The surface this binder covers on bacterial UDP-glucose 4-epimerase runs from a pocket lined by loops and strands, past a patch of polar side chains, to a broad helical face rich in leucines and aromatic residues. The binder is a 68-residue miniprotein with an N-terminal loop and three helices.

The target sequence is: MSLNILITGSEGYIGQRLINRLAEQHHIVGVDIRSANPSHYHYQQMDIRDKAIGELINTHQITHVIHLASVMQASDDHQRDYDIDVNGTRNVLDASVAGGVTHFTVTSSGAAYGYHADNPAWLTEQDPLRGNDSFAYSYHKRLVEEMLAQYRSSHPALQQLVLRPGTVLGETTQNQITNLFNQKRILAVKGSTSPFVFIWDEDVVDIIRQGVCESKTGQFNLAGDGAMTLADIADALNKPLLQLSPWLLKLALTIGHTFGLTNYSAKQLDFLRYRPVLDNRALKEDFGYIPAKSSREVFDFYLTHNHEQL

The starting binder is: SNDPDGGYGQLMSALMKLLTKQPAVFLKASRMYYKKAREDKSLSDEEREMYRAMGAGALTLWRLFKDD

In silico complex, binder last:
Amino acid sequence: MSLNILITGSEGYIGQRLINRLAEQHHIVGVDIRSANPSHYHYQQMDIRDKAIGELINTHQITHVIHLASVMQASDDHQRDYDIDVNGTRNVLDASVAGGVTHFTVTSSGAAYGYHADNPAWLTEQDPLRGNDSFAYSYHKRLVEEMLAQYRSSHPALQQLVLRPGTVLGETTQNQITNLFNQKRILAVKGSTSPFVFIWDEDVVDIIRQGVCESKTGQFNLAGDGAMTLADIADALNKPLLQLSPWLLKLALTIGHTFGLTNYSAKQLDFLRYRPVLDNRALKEDFGYIPAKSSREVFDFYLTHNHEQL
Amino acid sequence: SNDPDGGYGQLMSALMKLLTKQPAVFLKASRMYYKKAREDKSLSDEEREMYRAMGAGALTLWRLFKDD
């Protein structure tokens, strides 16, 4: 059965992989802010805040929305970042409701749980979303999920699938996290016990495809089995681990901020210490997807395909 | 476009850049903190010891990264 699917963030890493899986069987309409002229799907350069999204939904008789668009890295323009993430998502939701869309998939994040010293060792989907006000990405993901909860109550005809990935890696992944693996030394906060969970990019794409095509609903953490500490990562990279105390790192940030060398301050150290670590049991048992790679296997796969740069 | 650790990576990259490309700022800060501890007569004993600790910490940071 062919679906009419709108993908926001369609020119991004996950968007392109997803379109490659879906476009032969489904009608795909994509929007993104990037200038592009793809030949393999219907693309319109458009900001998610633009009301014209409603016209696309009507023209293409969209039944399913996959909302991938978000601000990936905080900018100095906090108001613009908020407007895109929160008000942009509201615009897409409102257009979806008005256009009679039946299924709405959103990629949230494990960051929505927040970075807190009292986080449980493994966060489940029953744990509260405590995204930190002081960390724009974490904060915006929490606000979006709060908005989604309100829409589940007020607009129950729009079924929702909410996905909360950990760190996504794949063969060609290049982002701020993979840049850390290129450093000469791997920096860790002494006493930090919150490891990384990884999920393979192809598993993320498969989960979205399956959830959309089978109209699955609910909130799910996306992670491969297990986790890797920074010590595990440093060992796998064959690089030294440099452990610095929280106090010394707070001092470094204070000095850097005082001398105008960074916009970050000591308040943001918690984001290095208390990463939310995602339990994947609901993904396997309730959603019904078993990741092809564990967290360690994802990292090893990435390392094998990128060893010349590392 | 959904990298949930983008903010972590951005912060860690900025911190590593500060530590590895600007280590001289930590020597400068060390000297400023020690001078404050020595010369500011309005400080309590606790505050003075705090500035001494900050001076020592900044010196440690410089020593760790000055040859990096």
């Amino acid at each position: 059965m062919s679906l009419n699917i709108l993908i926001t963030g369609s020119e991004g890493y996950i968007g392109q992989r997803l379109i490659n899986r879906l476009a032969e069987q489904h009608h795909i309409v994509g929007v993104d802010i990037r200038s592009a002229n793809p030949s393999h799907y219907h693309y319109q350069q458009m900001d998610i805040r633009d009301k014209a999204i409603g016209e696309l939904i009507n023209t293409h008789q969209i039944t399913h929305v996959i909302h991938l668009a978000s601000v990936m890295q905080a900018s100095d323009d906090h108001q613009r970042d908020y407007d895109i993430d929160v008000n942009g998502t509201r615009n897409v939701l409102d257009a979806s409701v008005a256009g009679g869309v039946t299924h709405f998939t959103v990629t949230s994040s494990g960051a929505a749980y927040g970075y807190h010293a009292d986080n449980p060792a493994w966060l489940t989907e029953q744990d509260p979303l405590r995204g930190n006000d002081s960390f724009a990405y974490s904060y915006h993901k929490r606000l979006v999920e709060e908005m989604l909860a309100q829409y589940r109550s007020s607009h129950p005809a729009l079924q929702q699938l909410v996905l909360r990935p950990g760190t996504v890696l794949g063969e060609t992944t290049q982002n701020q996290i993979t840049n850390l693996f290129n450093q000469k030394r791997i920096l860790a906060v002494k006493g930090s016990t919150s490891p990384f969970v990884f999920i393979w990019d192809e598993d993320v794409v498969d989960i979205i495809r399956q959830g959309v095509c089978e109209s699955k609903t609910g909130q799910f953490n996306l992670a491969g089995d297990g986790a890797m500490t920074l010590a595990d990562i440093a060992d796998a990279l064959n690089k030294p681990l440099l452990q610095l105390s929280p106090w010394l790192l707070k001092l470094a940030l204070t000095i850097g901020h005082t001398f105008g060398l960074t916009n970050y301050s000591a308040k943001q150290l918690d984001f290095l210490r208390y990463r939310p670590v995602l339990d994947n049991r609901a993904l396997k048992e309730d959603f019904g997807y078993i990741p092809a790679k564990s967290s360690r296997e994802v990292f090893d796969f990435y390392l094998t395909h990128n060893h010349e740069q590392l | 476009s959904n990298d949930p650790d983008g903010g972590y990576g951005q912060l860690m990259s900025a911190l590593m850049k500060l530590l590895t490309k600007q280590p001289a700022v930590f020597l400068k800060a060390s000297r400023m903190y020690y001078k404050k501890a020595r010369e500011d007569k309005s400080l309590s004993d606790e505050e003075r010891e705090m500035y001494r600790a900050m001076g020592a910490g900044a010196l440690t940071l410089w020593r760790l990264f000055k040859d990096d």

Each mutant is made from the best design so far, called the parent, and is compared with it. All structures and effects on binding here are calculated, and only experiments could confirm them.

With V25I+G57D, predicted affinity holds level, and the starting design remains the parent. In helix 2, the binder's V25 rests against target I255, F259 and L261, whereas isoleucine keeps I255 and L261 but lets go of F259. In helix 3, aspartate at 57 donates no extra grip to target L251, which glycine grazed, but it hydrogen-bonds to target W247 and meets L248. Binder A53 loses W247, so gains and losses may cancel.

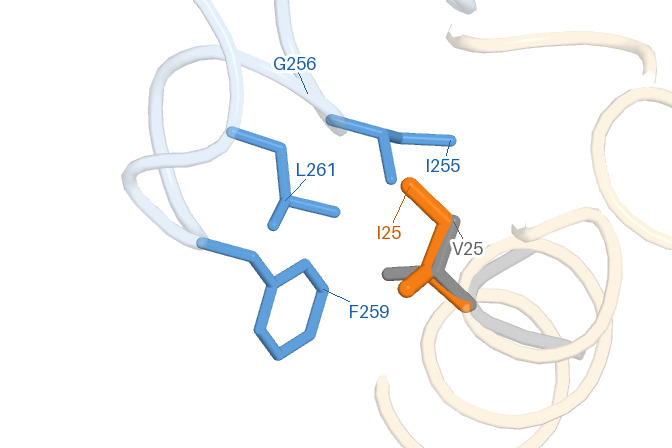
V25I beside target I255, F259 and L261, with the old side chain in gray, the new one in orange and target residues in blue. Dashes in these pictures mark polar contacts in a single prediction; the description keeps to bonds found in a majority of the models.

P4I+L11P is neither favored nor disfavored by the calculation and is not kept. Binder position 4, in the loop, trades target S109 and G166 for P165. Proline at 11 holds target F271 and L272 but gives up Y264 and Q268, and a hydrogen bond to target Q176 passes from binder S13 to the backbone of binder Q10. Proline usually strains a helix, and the contacts do not explain why it is tolerated.

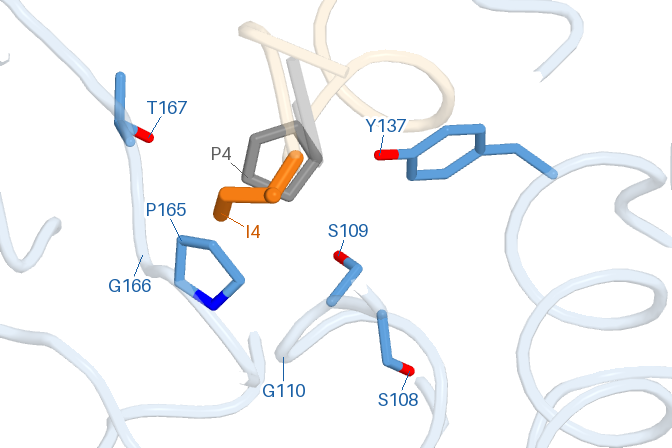
P4I among target S109, P165 and G166.

D5L leaves predicted binding about where it was, so the aspartate stays. It hydrogen-bonds to target T167 and lies against I177. Leucine cannot make that side-chain bond and instead meets target Y264, with a hydrogen bond from its backbone. The loop seems to exchange one attachment for another of similar worth.

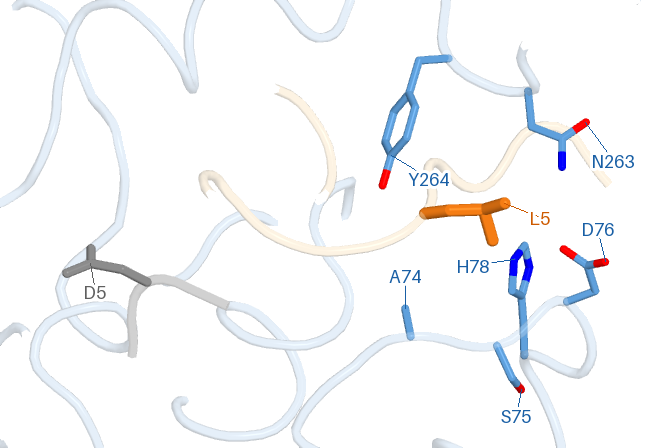
D5L near target A74, N263 and Y264, with the old binder laid onto the new pose.

The mutant A14K+F65Y is predicted to bind much like the parent and is set aside. Lysine in helix 1 touches target Y264, as alanine did. In helix 3, phenylalanine lies against target R185, L242 and L244, while the more polar tyrosine retains only L242. Binder Q10 gains hydrogen bonds to target Q176 and Y264, perhaps offsetting both this loss and that of the bond from binder S13 to Q176.

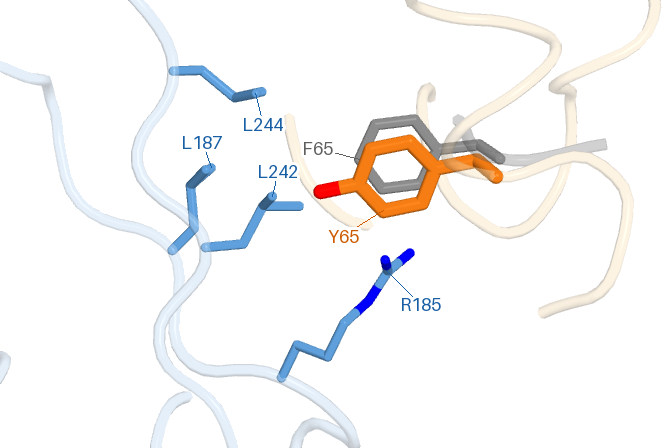
F65Y beside target R185, L242 and L244.

After L11M+K41D, the modelled interface is no better or worse, and the parent stands. Methionine, flexible and similar in bulk to leucine, fits the same target cluster of Y264, Q268, F271 and L272. Binder position 41 sits in a loop that does not engage the target with either charge.

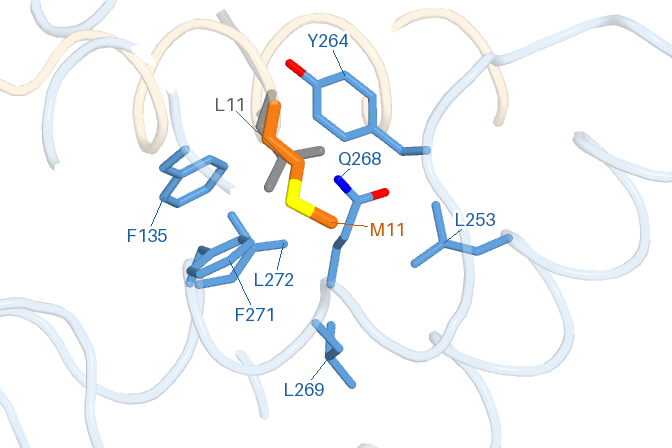
L11M among target Y264, Q268, F271 and L272.

M12L makes little difference to predicted affinity and is not adopted. The binder's methionine in helix 1 spans target L180, L187 and L272, and the shorter leucine no longer reaches L187. Binder Y8 meanwhile picks up target F135. Either nonpolar side chain appears to serve this leucine patch.

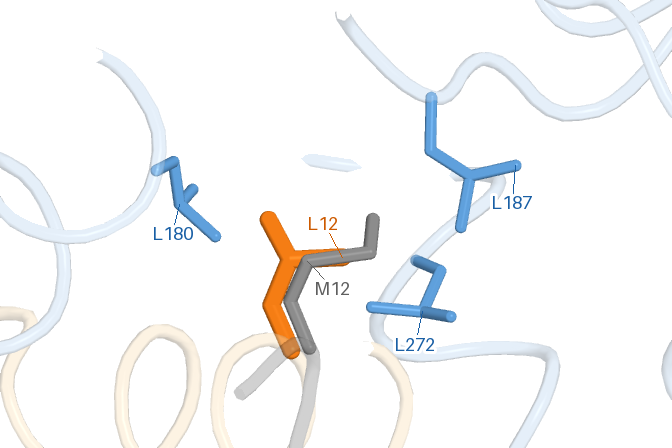
M12L with target L180, L187 and L272.

The calculation is indifferent to K28L+A53L, so neither replacement is retained. Binder position 28 touches target F259 before and after, presumably because the hydrocarbon stem of lysine already offers what leucine does. Leucine at 53 likewise finds only target W247, which alanine already reaches. A greasier side chain need not help if it finds no new partner.

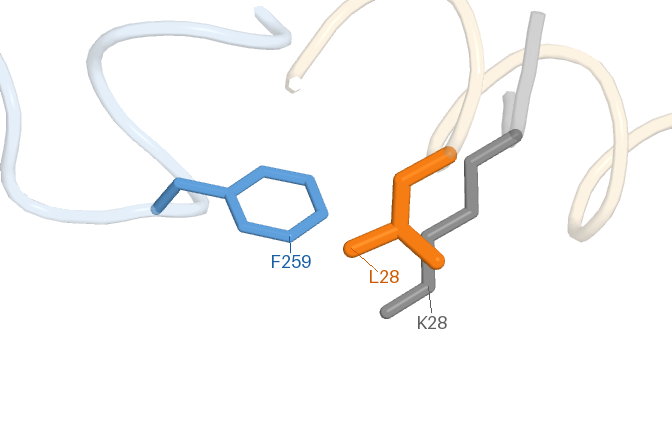
K28L next to target F259.

S1Q has no clear effect on predicted binding, and the parent is unchanged. The binder's terminal serine only brushes the target around G12, Y13 and R34, and glutamine settles on no partner at all. There is evidently little to lose here.

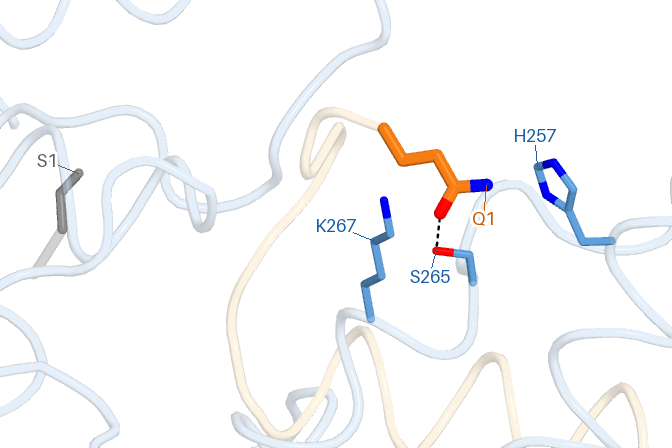
S1Q with target H257, S265 and K267, the old binder being laid onto the new pose.

For M16F, predicted affinity stays flat, and methionine is kept. The ring in helix 1 preserves the contact with target L187 and extends to Q183, while binder N2 meets target M72. Laying a ring against a polar glutamine may simply be worth little.

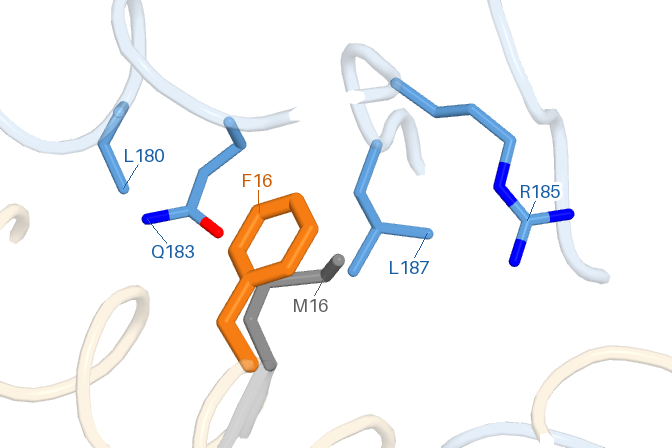
M16F near target L180, Q183 and L187.

P4Y+L11M is predicted to boost binding, and this mutant becomes the parent. Proline at binder position 4 touched target S109 and G166. Tyrosine reaches across the pocket to target M72, T107, S109, P165 and V168, and its backbone hydrogen-bonds to S109. Methionine at 11 keeps the partners of leucine, and binder Q10 slips off target Q73.

Because L11M was neutral alongside K41D, tyrosine is the likelier source of the gain, although it is not tested alone. Isoleucine at 4 brought no gain in the company of L11P, which suggests that the shape and reach of the ring matter beyond merely removing proline.

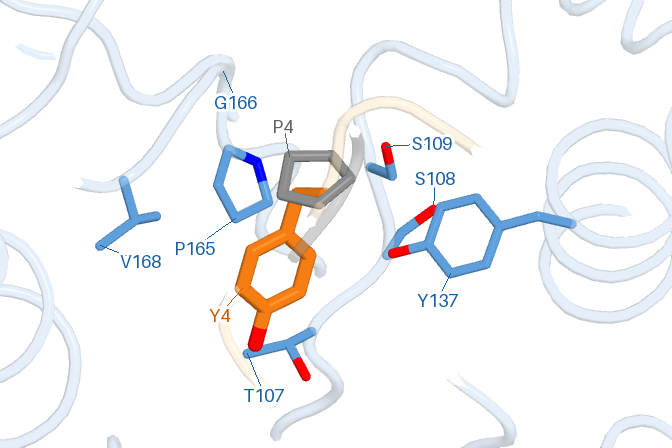
P4Y among target T107, S109, P165 and V168.

With D3H+G6F, predicted affinity falls, and both replacements are dropped. Binder D3 lay against target N175, whereas histidine meets M72 and hydrogen-bonds to S70 and, through its backbone, Y137. Phenylalanine at 6 covers target M72, Q73, A74 and Y137, where glycine only skimmed Y137. Farther away, binder F65 loses target R185.

The richer loop contacts do not explain the decline. The loop may need the backbone freedom of glycine or the charge of aspartate, but this pair cannot separate the two.

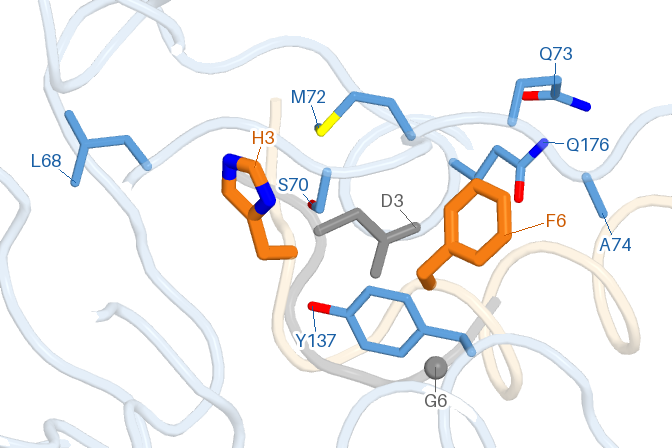
D3H and G6F near target S70, M72, Q73, A74 and Y137.

S1D+A14T comes out level with the parent in the calculation and is not carried forward. In this parent the binder's S1 touches target Y13. Aspartate adds target G12, a hydrogen bond to the Y13 backbone and a salt bridge to R34, while threonine at 14 keeps target Y264. Polar bonds at a mobile chain end may barely repay the cost of ordering it and stripping away water.

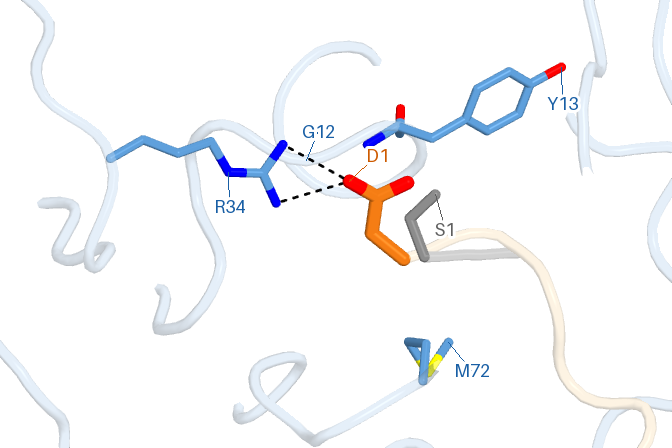
S1D beside target G12, Y13 and R34.

A53F+G57L is predicted to bind about as well as the parent, which stays. Leucine at 57 settles against target W247, L248 and L251, which glycine hardly reached. One helical turn away, phenylalanine at 53 loses the contact that alanine had with W247. Helix 3 may just be shifting its hold from one position to the other.

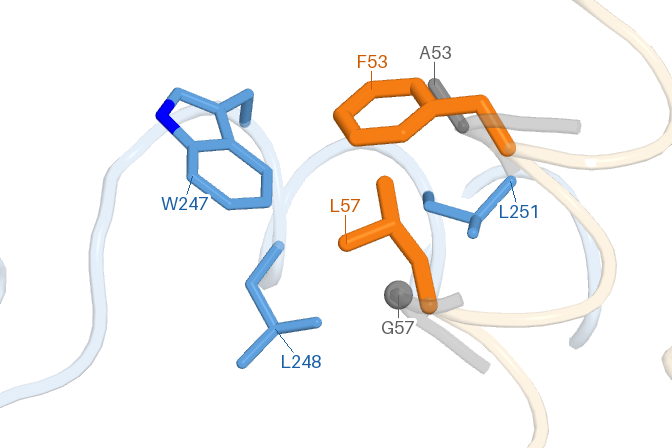
G57L and A53F with target W247, L248 and L251.

Under Y4W+G7R, the modelled interface deteriorates, so the parent is retained. Tryptophan keeps target P165 and V168 but loses M72, T107 and S109, including the backbone hydrogen bond. Arginine at 7 reaches target A74 and F135, where glycine had no lasting partner. Binder Q10 also loses its hydrogen bond to the A74 backbone, and binder Y33 leaves target L251. The larger ring probably fits the pocket less well, though the arginine could share the blame.

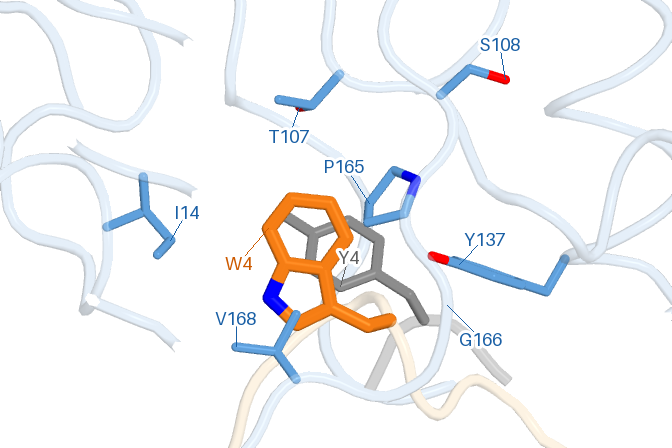
Y4W among target T107, P165 and V168.

D67N does not shift predicted affinity and is left behind. Neither residue holds on to the target from this spot near the binder's C terminus, which is consistent with the charge mattering little.

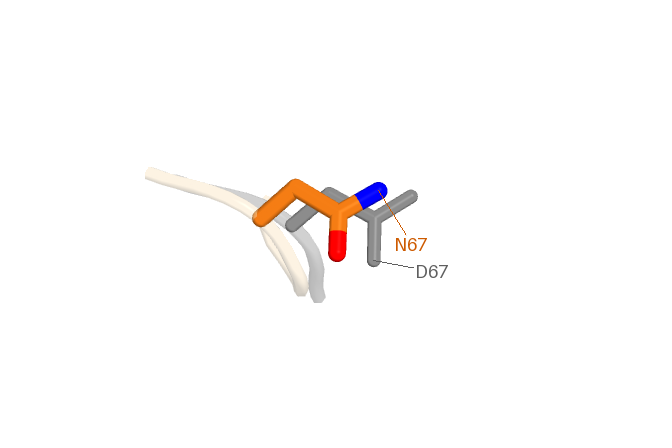
D67N, with no target residue close enough to be drawn.

With S13N, predicted affinity rises, and the replacement joins P4Y+L11M in the parent. Serine in helix 1 was only in glancing contact with target Q176, N179 and L180. Asparagine hydrogen-bonds to both the backbone and the side chain of Q176, bonds to N179, and lies against N179 and L180. Binder Q10 also regains target Q73.

As the only replacement, it earns the credit. Its amide reaches farther than a serine hydroxyl and offers separate donor and acceptor groups, which plausibly suits the amides on this target helix.

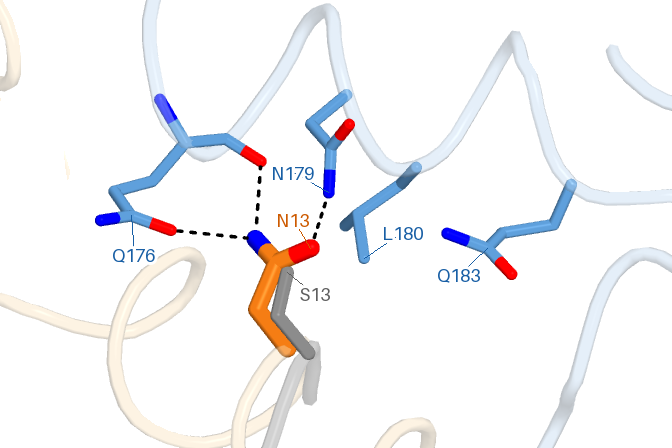
S13N beside target Q176, N179 and L180.

L15F+D68E is predicted to diminish binding and is not kept. Phenylalanine in helix 1 retains target L249 and L253 but swaps L187 for L269, while glutamate at 68 preserves the salt bridge to target R185. Binder Y8 loses its hydrogen bond to target R275, which pairs with binder D5 instead. Binder N13 leaves target L180, and binder L18 moves from target G256 to L253. The ring may be nudging helix 1 out of place, although its effect is not separated from that of D68E.

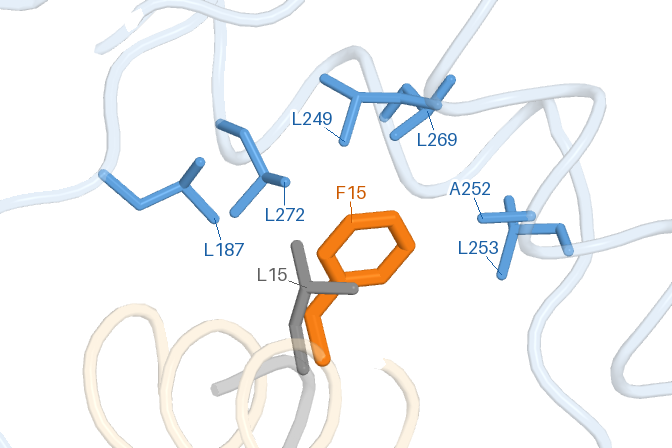
L15F among target L187, L249, L253 and L269.

The best design overall carries P4Y+L11M+S13N. It is predicted to bind far better than the starting design, and its interface is modelled with confidence.

Its sequence is: SNDYDGGYGQMMNALMKLLTKQPAVFLKASRMYYKKAREDKSLSDEEREMYRAMGAGALTLWRLFKDD

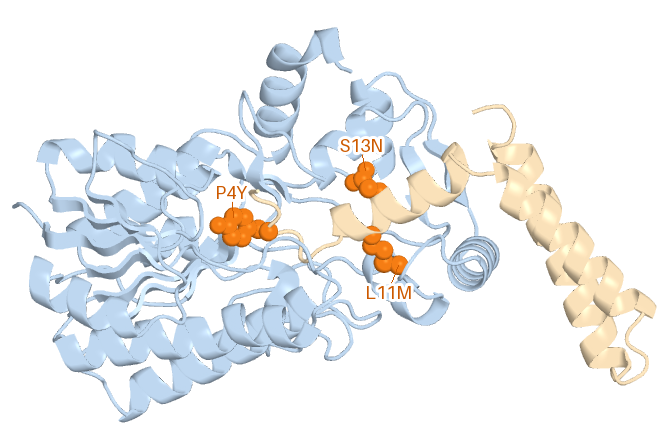
The whole final complex, with the target in pale blue, the binder in pale orange and the side chains that differ from the start as orange spheres.

For this target, the predictions favor a binder that fills the pocket and matches the polar patch. That means tyrosine at binder position 4, among target M72, T107, P165 and V168, and asparagine at 13, bonded to target Q176 and N179. In the best model, binder D5, Y8 and Q10 add hydrogen bonds to target T167, R275 and the A74 backbone, and an acidic residue at 68 pairs with target R185.

On the helical face, the models favor keeping medium-sized nonpolar side chains: methionine or leucine at binder positions 11 and 12, and leucine at 15. Binder V25, F26, Y33, L61 and F65 extend that hydrophobic cover over the target from L242 to L261. Extra bulk at binder positions 16, 53 and 57 brings no predicted gain in the mutants tried, nor do charge changes at 1, 41 and 67. The combinations to avoid are D3H+G6F, Y4W+G7R and L15F+D68E, each disfavored by the calculation and each placing a bulkier, aromatic side chain in the N-terminal loop or helix 1.